Designing a minibinder against an MreB-like protein

A tyrosine stood out from the target's C-terminal helix, lodged between the first and third helices of the binder. Beside that target helix lay a stretch of sheet and a partly charged loop, which completed the site. The target was an actin homologue MreB-like C-terminal domain-containing protein from Eubacteriales, possibly a single domain of it, and the binder had 90 residues and four helices.

Target sequence: MLADIGNGTMNVMYINECRPLEKKCFTEKYGTNQCILQIRENIMRQFGTKVDDTVIERFIRTGKADISEKYAKVIRDTVTEYVKGIFRILREHEYDSELMRLYIVGGGGCMIKNFGEYDTNRVIINTDICATAKGYEYLAELKFRRKGGAV

Starting binder: SERERMSRINEELGELLIEILSGEAEDEEEAVRRIREINRRNGIPPPAPTEIDIVEASAYLALLNFLIKKYGPEKAVKMLEILLDLLVLR

The predicted pose of the binder on its target:
């Protein structure tokens, strides 16, 4: 199973031996932005405080923040529950860690990497913004080599 | 923004890649060289051996989204399946 977690959406595709499974691809409005909004709402509700999005984004991206523990706890708790929601959606679409590997790409993968509980042998996370460009080059080179092109 | 820059880069690369995979590129070797040049010019190195599976996965999802945008969801899945079969089959 492949999941691309962006700002606004999570795009999911099933692949069996390099073939996408027809009717198994789906999109959910379950990206990083929705998590950030929920964090802001939770902090405002609990403390009456407006926190800058850049502070929240940095905490999600790095797992670390130089902020008061009362805010950091709300952020960690909110992202943890959001990640549980991601896996709940994947399981509703037949994700099973005993039957398949999960590849997570996109910047939103930081939420799972830093705040999720998962088997590191079964879930592979890459948050490199250049991953698609690298992959496009790889596929182009692979095609060229198979046609007997130059090394 | 860096995201907008990457989006434009990925769109140009995606068009070149589709031409290569479909066999519609006039000069396939030059098209591959062009993809390589675009990446190097933008500071994007070739994938390390340890990241190949994950960058390949990212490319499949991005290709599907690109094809959906151009041809609609039904045709895009069939086109992607054909393109990936050409990569696997010899």
């Amino acid at each position: 199973m492949l999941a691309d977690i962006g700002n606004g959406t999570m795009n999911v595709m099933y692949i069996n031996e390099c073939r996408p499974l027809e009717k198994k691809c789906f999109t959910e409005k379950y990206g990083t932005n929705q998590c950030i909004l929920q964090i802001r709402e939770n902090i405002m509700r609990q403390f009456g405080t407006k926190v800058d999005d850049t502070v929240i984004e940095r905490f999600i991206r790095t797992g670390k923040a130089d902020i008061s523990e009362k805010y950091a706890k709300v952020i960690r708790d909110t992202v943890t529950e959001y990640v549980k929601g991601i896996f709940r959606i994947l399981r509703e679409h037949e994700y099973d860690s005993e039957l398949m590997r999960l590849y997570i790409v996109g910047g939103g993968g930081c939420m799972i990497k830093n705040f999720g509980e998962y088997d590191t042998n079964r879930v592979i996370i890459n948050t490199d913004i250049c991953a698609t460009a690298k992959g496009y080059e790889y596929l182009a080179e692979l095609k060229f080599r198979r046609k007997g092109g130059a090394v | 923004s860096e995201r907008e820059r990457m989006s434009r880069i990925n769109e140009e690369l995606g068009e070149l890649l589709i031409e290569i995979l479909s066999g519609e590129a006039e000069d396939e070797e030059e098209a591959v060289r062009r993809i390589r040049e675009i990446n190097r010019r933008n500071g994007i190195p070739p994938p390390a051996p340890t990241e190949i599976d994950i960058v390949e996965a990212s490319a499949y999802l991005a290709l599907l989204n690109f094809l959906i945008k151009k041809y609609g969801p039904e045709k895009a899945v069939k086109m992607l399946e054909i393109l990936l079969d050409l990569l696997v089959l010899r």

Every effect on binding described here, like every structure, was predicted by computer rather than measured. Each trial was made from the best design up to that point, called the parent sequence, and compared with it. All replacements were in the binder.

1. L17A with Y60F was predicted to be neutral, and the parent sequence stayed. In helix 1, binder L17 had spanned target Y136, L139 and A140, whereas alanine reached only Y136. In helix 3, phenylalanine kept the ring against target I15 and L139 while exchanging L2 for M13. Binder I20 picked up target A140, which may have made up for some of the missing leucine.

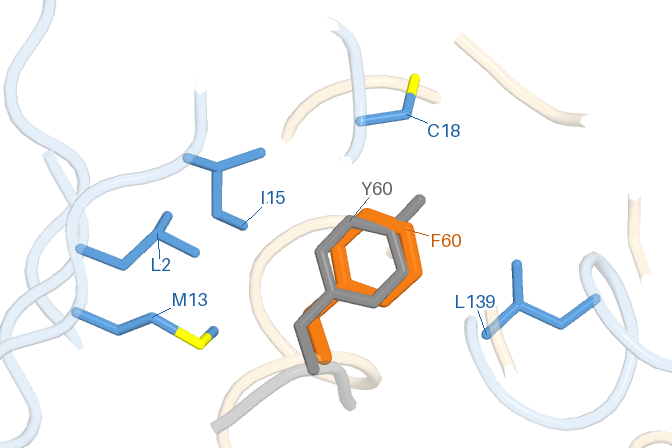
Y60F among target L2, M13, I15 and L139, with the old side chain in gray, the new one in orange and target residues in blue. Dashes in these pictures mark polar contacts in a single prediction; the text follows the consensus of the predictions, so the two can differ.

2. With S58A, V77R and L84I, the design was predicted to bind better and became the parent sequence. Binder S58 had touched target V105 and A131 and hydrogen-bonded to T132; alanine kept only V105. In helix 4, arginine remained against target E22 and added a hydrogen bond to the backbone of target C25, while isoleucine took over leucine's contact with target P20. A buried hydroxyl must shed its water, so the serine's bonds may have been worth little, and a positive charge beside E22 may have helped. No single replacement could be credited.

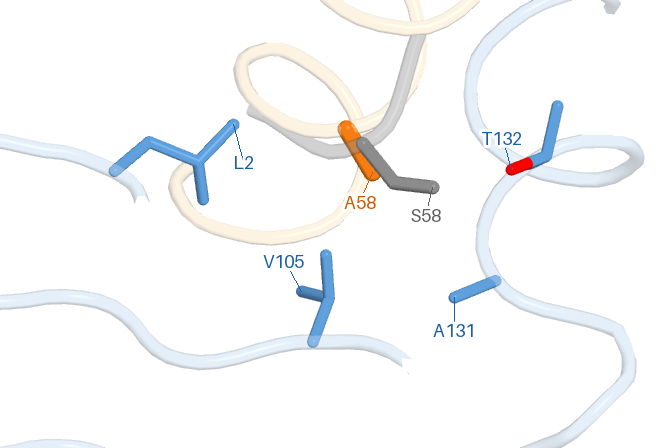
S58A beside target L2, V105, A131 and T132.

3. E2Q and I20L left predicted binding about the same and were not kept. Glutamine settled against target I129, which the glutamate had only grazed. Leucine stayed on target K143 and added A140, but the backbone hydrogen bond from binder position 20 to K143 disappeared, as did the salt bridge from binder E28 to that lysine. The extra packing may have offset these polar losses.

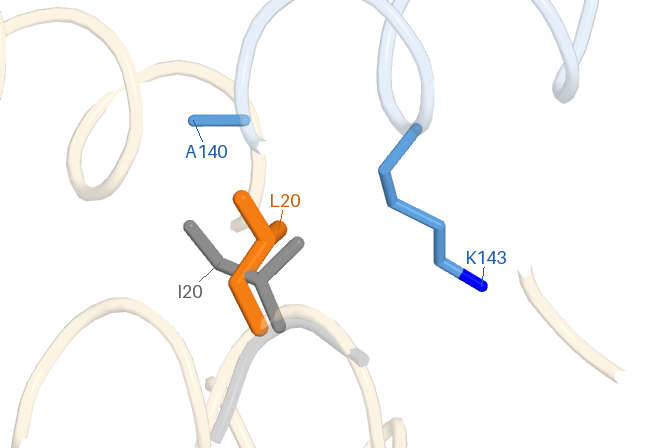
I20L with target A140 and K143.

4. The design carrying L17P and E51K was predicted to bind far worse and was discarded. Proline retained target Y136 but gave up L139 and A140, and earlier in the same helix, binder N10 lost target T132 and binder L13 lost target A133 and Y136. That pattern suggested a disturbed helix 1, as expected from a residue with no amide hydrogen to donate. Lysine, meanwhile, removed the salt bridge from binder position 51 to target K134 and found no stable partner. Either replacement could have been costly.

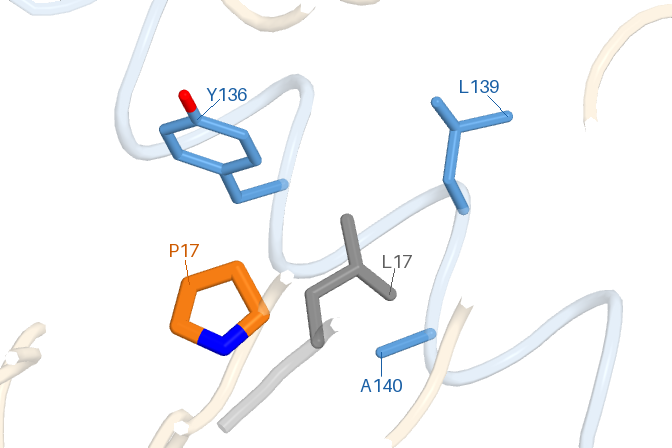
L17P facing target Y136, L139 and A140.

5. I54V and V55L, neighbors in helix 3, were predicted to be neutral together, so the parent sequence stood. The shorter valine lost target V105 but held Y103, I124 and N126. The leucine kept target A131 and K134 and lost G135, while binder P47 shifted from target K134 to E137 and Y138. This patch seemed to accept modest reshaping of its aliphatic partners.

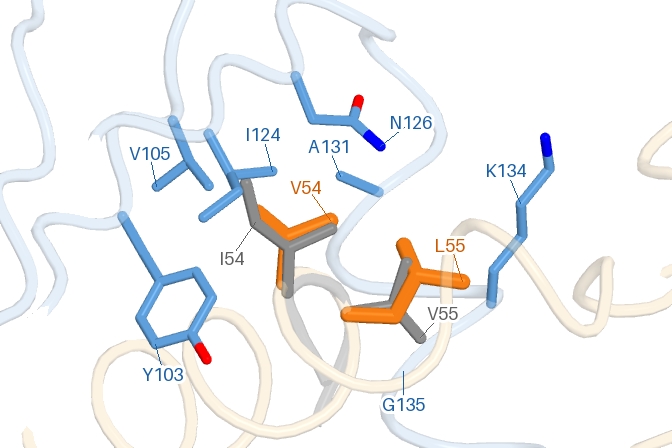
I54V and V55L with target Y103, V105, I124, N126, A131, K134 and G135.

6. The pairing of V55K and D85E was predicted to be deleterious and was dropped. Binder V55 had nestled against target A131, K134 and G135. Lysine touched only K134, a like charge, and the salt bridge from binder E51 to that residue was lost. In helix 4, glutamate failed to preserve the aspartate's salt bridge with target R19 despite its identical charge. Disrupted charge pairing at either place was a plausible cause.

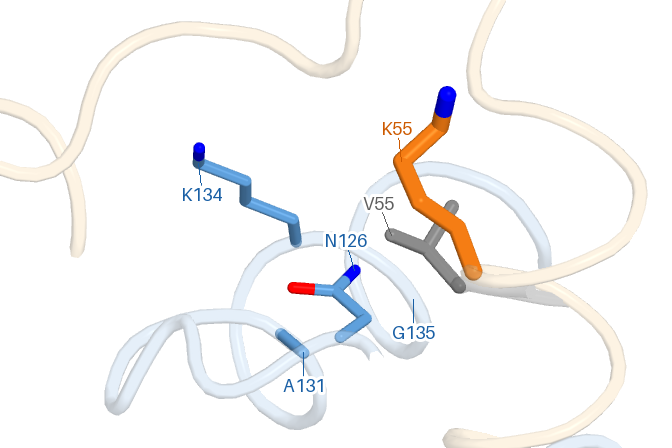
V55K near target N126, A131, K134 and G135.

7. I35V plus A59Y gave a design predicted to bind worse, and neither was retained. Valine met target E137 just as isoleucine had. Binder A59 had lain against target G135, Y136 and L139; tyrosine lost Y136, and nearby, binder V55 came away from target A131, and binder E56 and Y60 from target L139. A glycine lets another helix approach closely, so the large ring probably wedged the helices apart, although it was not tested alone.

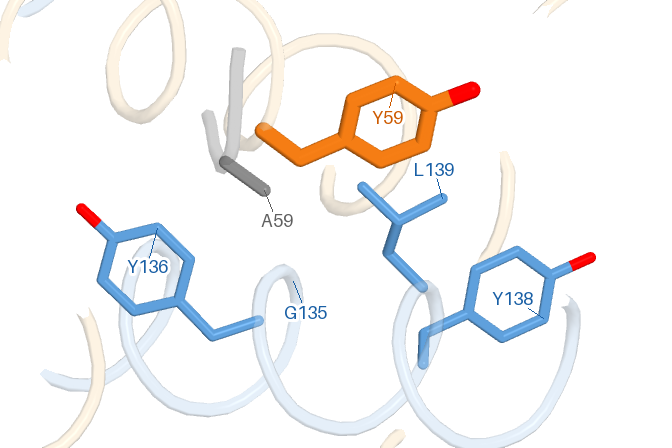
A59Y opposite target G135, Y136, Y138 and L139.

8. Predicted binding was essentially unchanged by E29F and P45E, which were not carried forward. Phenylalanine rested on target F144, as glutamate had before it. In the binder's loop, the new glutamate only brushed target K134, against which the proline had sat. Neither an aromatic pair nor a nearby opposite charge brought an evident gain in this combination.

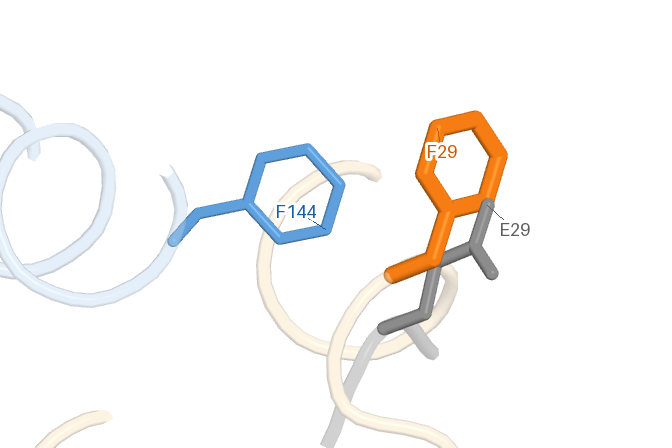
E29F next to target F144.

9. R3S and L61Q were predicted to be beneficial, and both entered the parent sequence. Binder R3 had hydrogen-bonded to target N7, whereas serine merely skimmed target I129. Glutamine met the same target residues as leucine: L2, D4, N11 and M13. An amide might have suited this partly polar patch of sheet, but the contacts did not explain the gain.

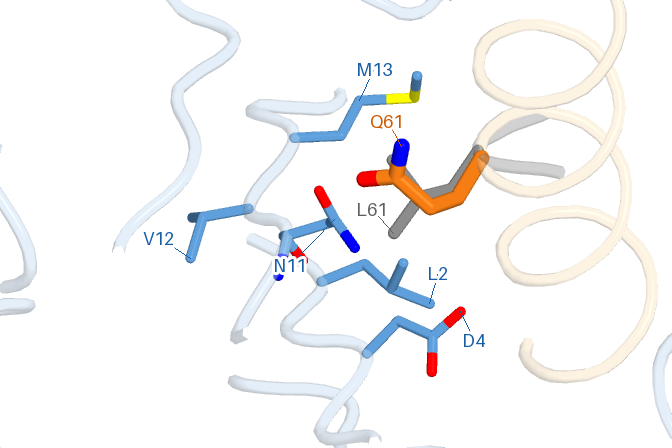
L61Q with target L2, D4, N11, V12 and M13.

10. With D53E and N65F, the binder was predicted to bind worse, leaving the parent sequence in place. Both positions had been marginal and now made firmer contact: glutamate lay against target Y103 and hydrogen-bonded to it, and phenylalanine leaned on target N11. Elsewhere, binder A57 lost target L2, binder Y60 lost target M13, and binder L21 lost its backbone hydrogen bond to target K143. The larger side chains may have gained their contacts at the expense of how helix 3 was seated.

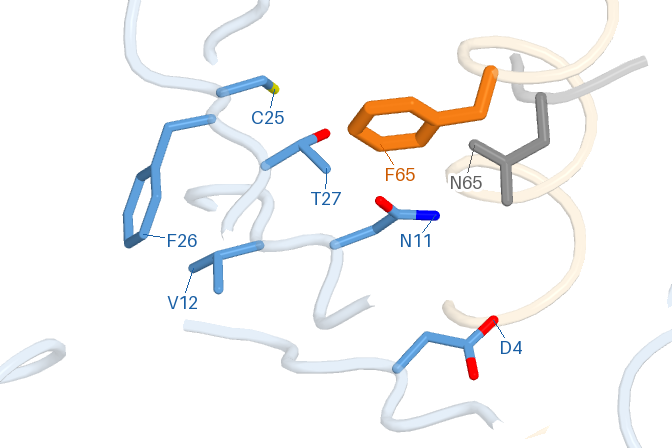
N65F near target D4, N11, C25, F26 and T27.

11. I20L combined with Y60K was predicted to be deleterious and was set aside. Leucine again added target A140, this time keeping the backbone hydrogen bond to target K143. Binder Y60 had bridged target M13, P20 and L139, but lysine scarcely reached M13 and L139 and left P20 altogether. Since I20L had been part of a neutral pair in trial 3, removing the ring from this hydrophobic patch was the likelier cause.

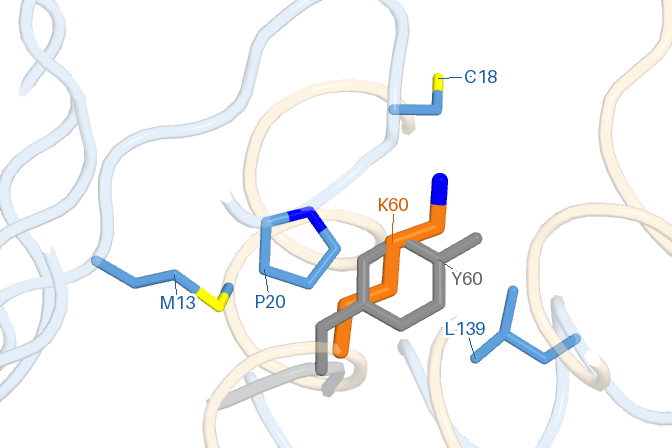
Y60K among target M13, C18, P20 and L139.

12. Together, I20L, E51D and N65F were predicted to worsen binding, and none was kept. Leucine gained target A140 and lost the backbone bond to K143, and phenylalanine again met target N11. Aspartate, one methylene shorter than glutamate, gave up the salt bridge to target K134 and made only glancing contact with target N126. The lost bridge and the added ring had each appeared in earlier unfavorable trials, so either could have contributed.

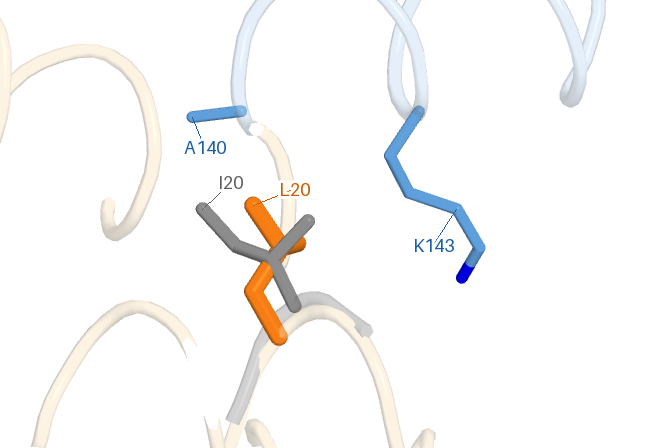
I20L alongside target A140 and K143.

13. The variant with I52H and N65F was predicted to bind worse and was not adopted. Histidine kept isoleucine's contact with target Y138. Phenylalanine sat on target N11, while binder A57 lost target L2 and binder Q61 lost target D4. N65F had now fared poorly with three different sets of partners, which implicated the bulky ring without isolating it.

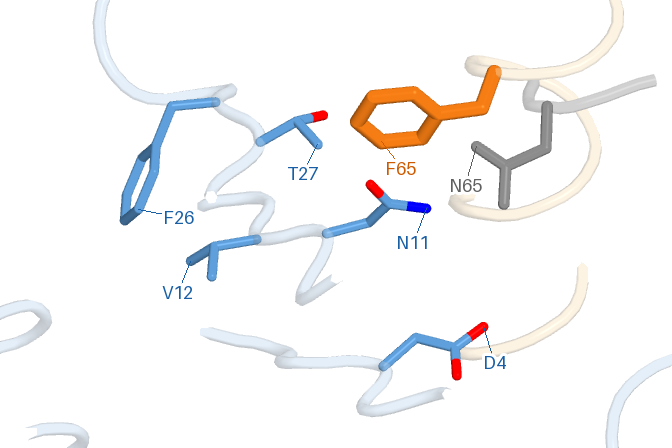
N65F beside target D4, N11, V12, F26 and T27.

14. G14A and Y60K were predicted to be deleterious as a pair, and the parent sequence remained. Alanine firmed up glycine's faint contact with target Y136. Lysine touched target L139 and hydrogen-bonded to the backbone of target C18, but no longer covered target M13 or P20. Read with trial 11, this suggested that a polar bond could not stand in for the ring's broad surface.

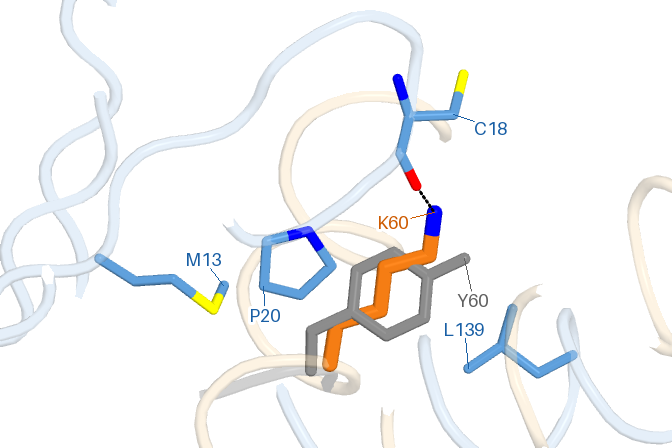
Y60K with target M13, C18, P20 and L139.

15. L80H with R90Q was predicted to bind better, and both replacements were kept. Binder L80 had hardly reached target M13, whereas histidine lay against target P20 and E22 and hydrogen-bonded to E22. Binder Y60 also gained a hydrogen bond to the backbone of target C18. At the binder's C terminus, glutamine made no lasting contact but removed a positive charge from the vicinity of target R146 and K147. A closer fit to the loop, less repulsion, or both could have accounted for the gain.

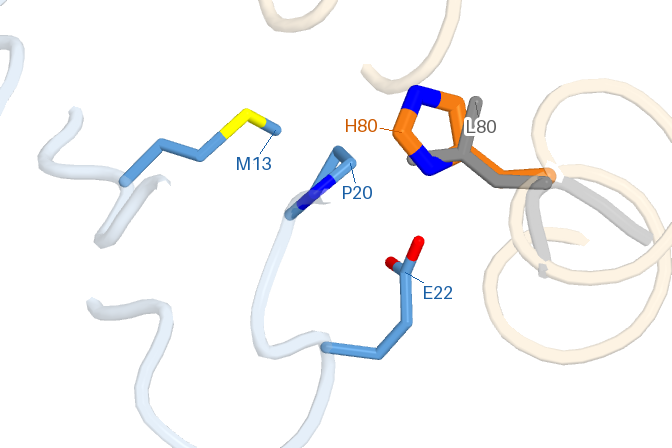
L80H near target M13, P20 and E22.

The best design came from trial 15 and carried R3S, S58A, L61Q, V77R, L80H, L84I and R90Q. It was predicted to bind far better than the starting binder, and its interface was modelled with confidence.

Final binder: SESERMSRINEELGELLIEILSGEAEDEEEAVRRIREINRRNGIPPPAPTEIDIVEAAAYQALLNFLIKKYGPEKARKMHEILIDLLVLQ

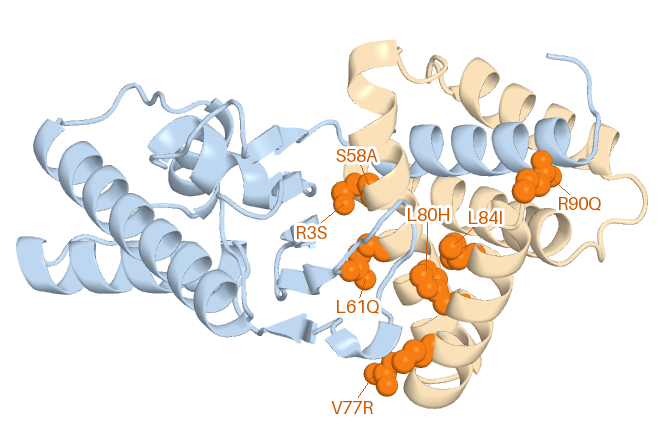
The final complex, with the target in pale blue, the binder in pale orange and side chains that differ from the start as orange spheres.

The predictions favored a binder that seated helix 3 closely between the target's helix and sheet. That meant aliphatic side chains at binder positions 54 and 55, alanine at 58 and 59 against target V105 and G135, and an aromatic ring at binder position 60 over target M13 and L139. On the other side of the target helix, binder L13 and L17 covered target Y136, although alanine at 17 was tolerated in one pairing.

Around this core, the favored designs kept salt bridges from binder E51 to target K134 and from binder D85 to target R19. Binder R36 and R40 paired with target E141 and E137 but were never varied. The predicted gains came in combinations that included binder Q61 beside target N11, and binder R77 and H80 beside target E22.

The predictions disfavored combinations that put proline at binder position 17, lysine at 55 or 60, or a large ring at 59 or 65, along with those that shortened binder E51 or reversed its charge. Extra contacts at the rim appeared to be worth little when they loosened the central helix.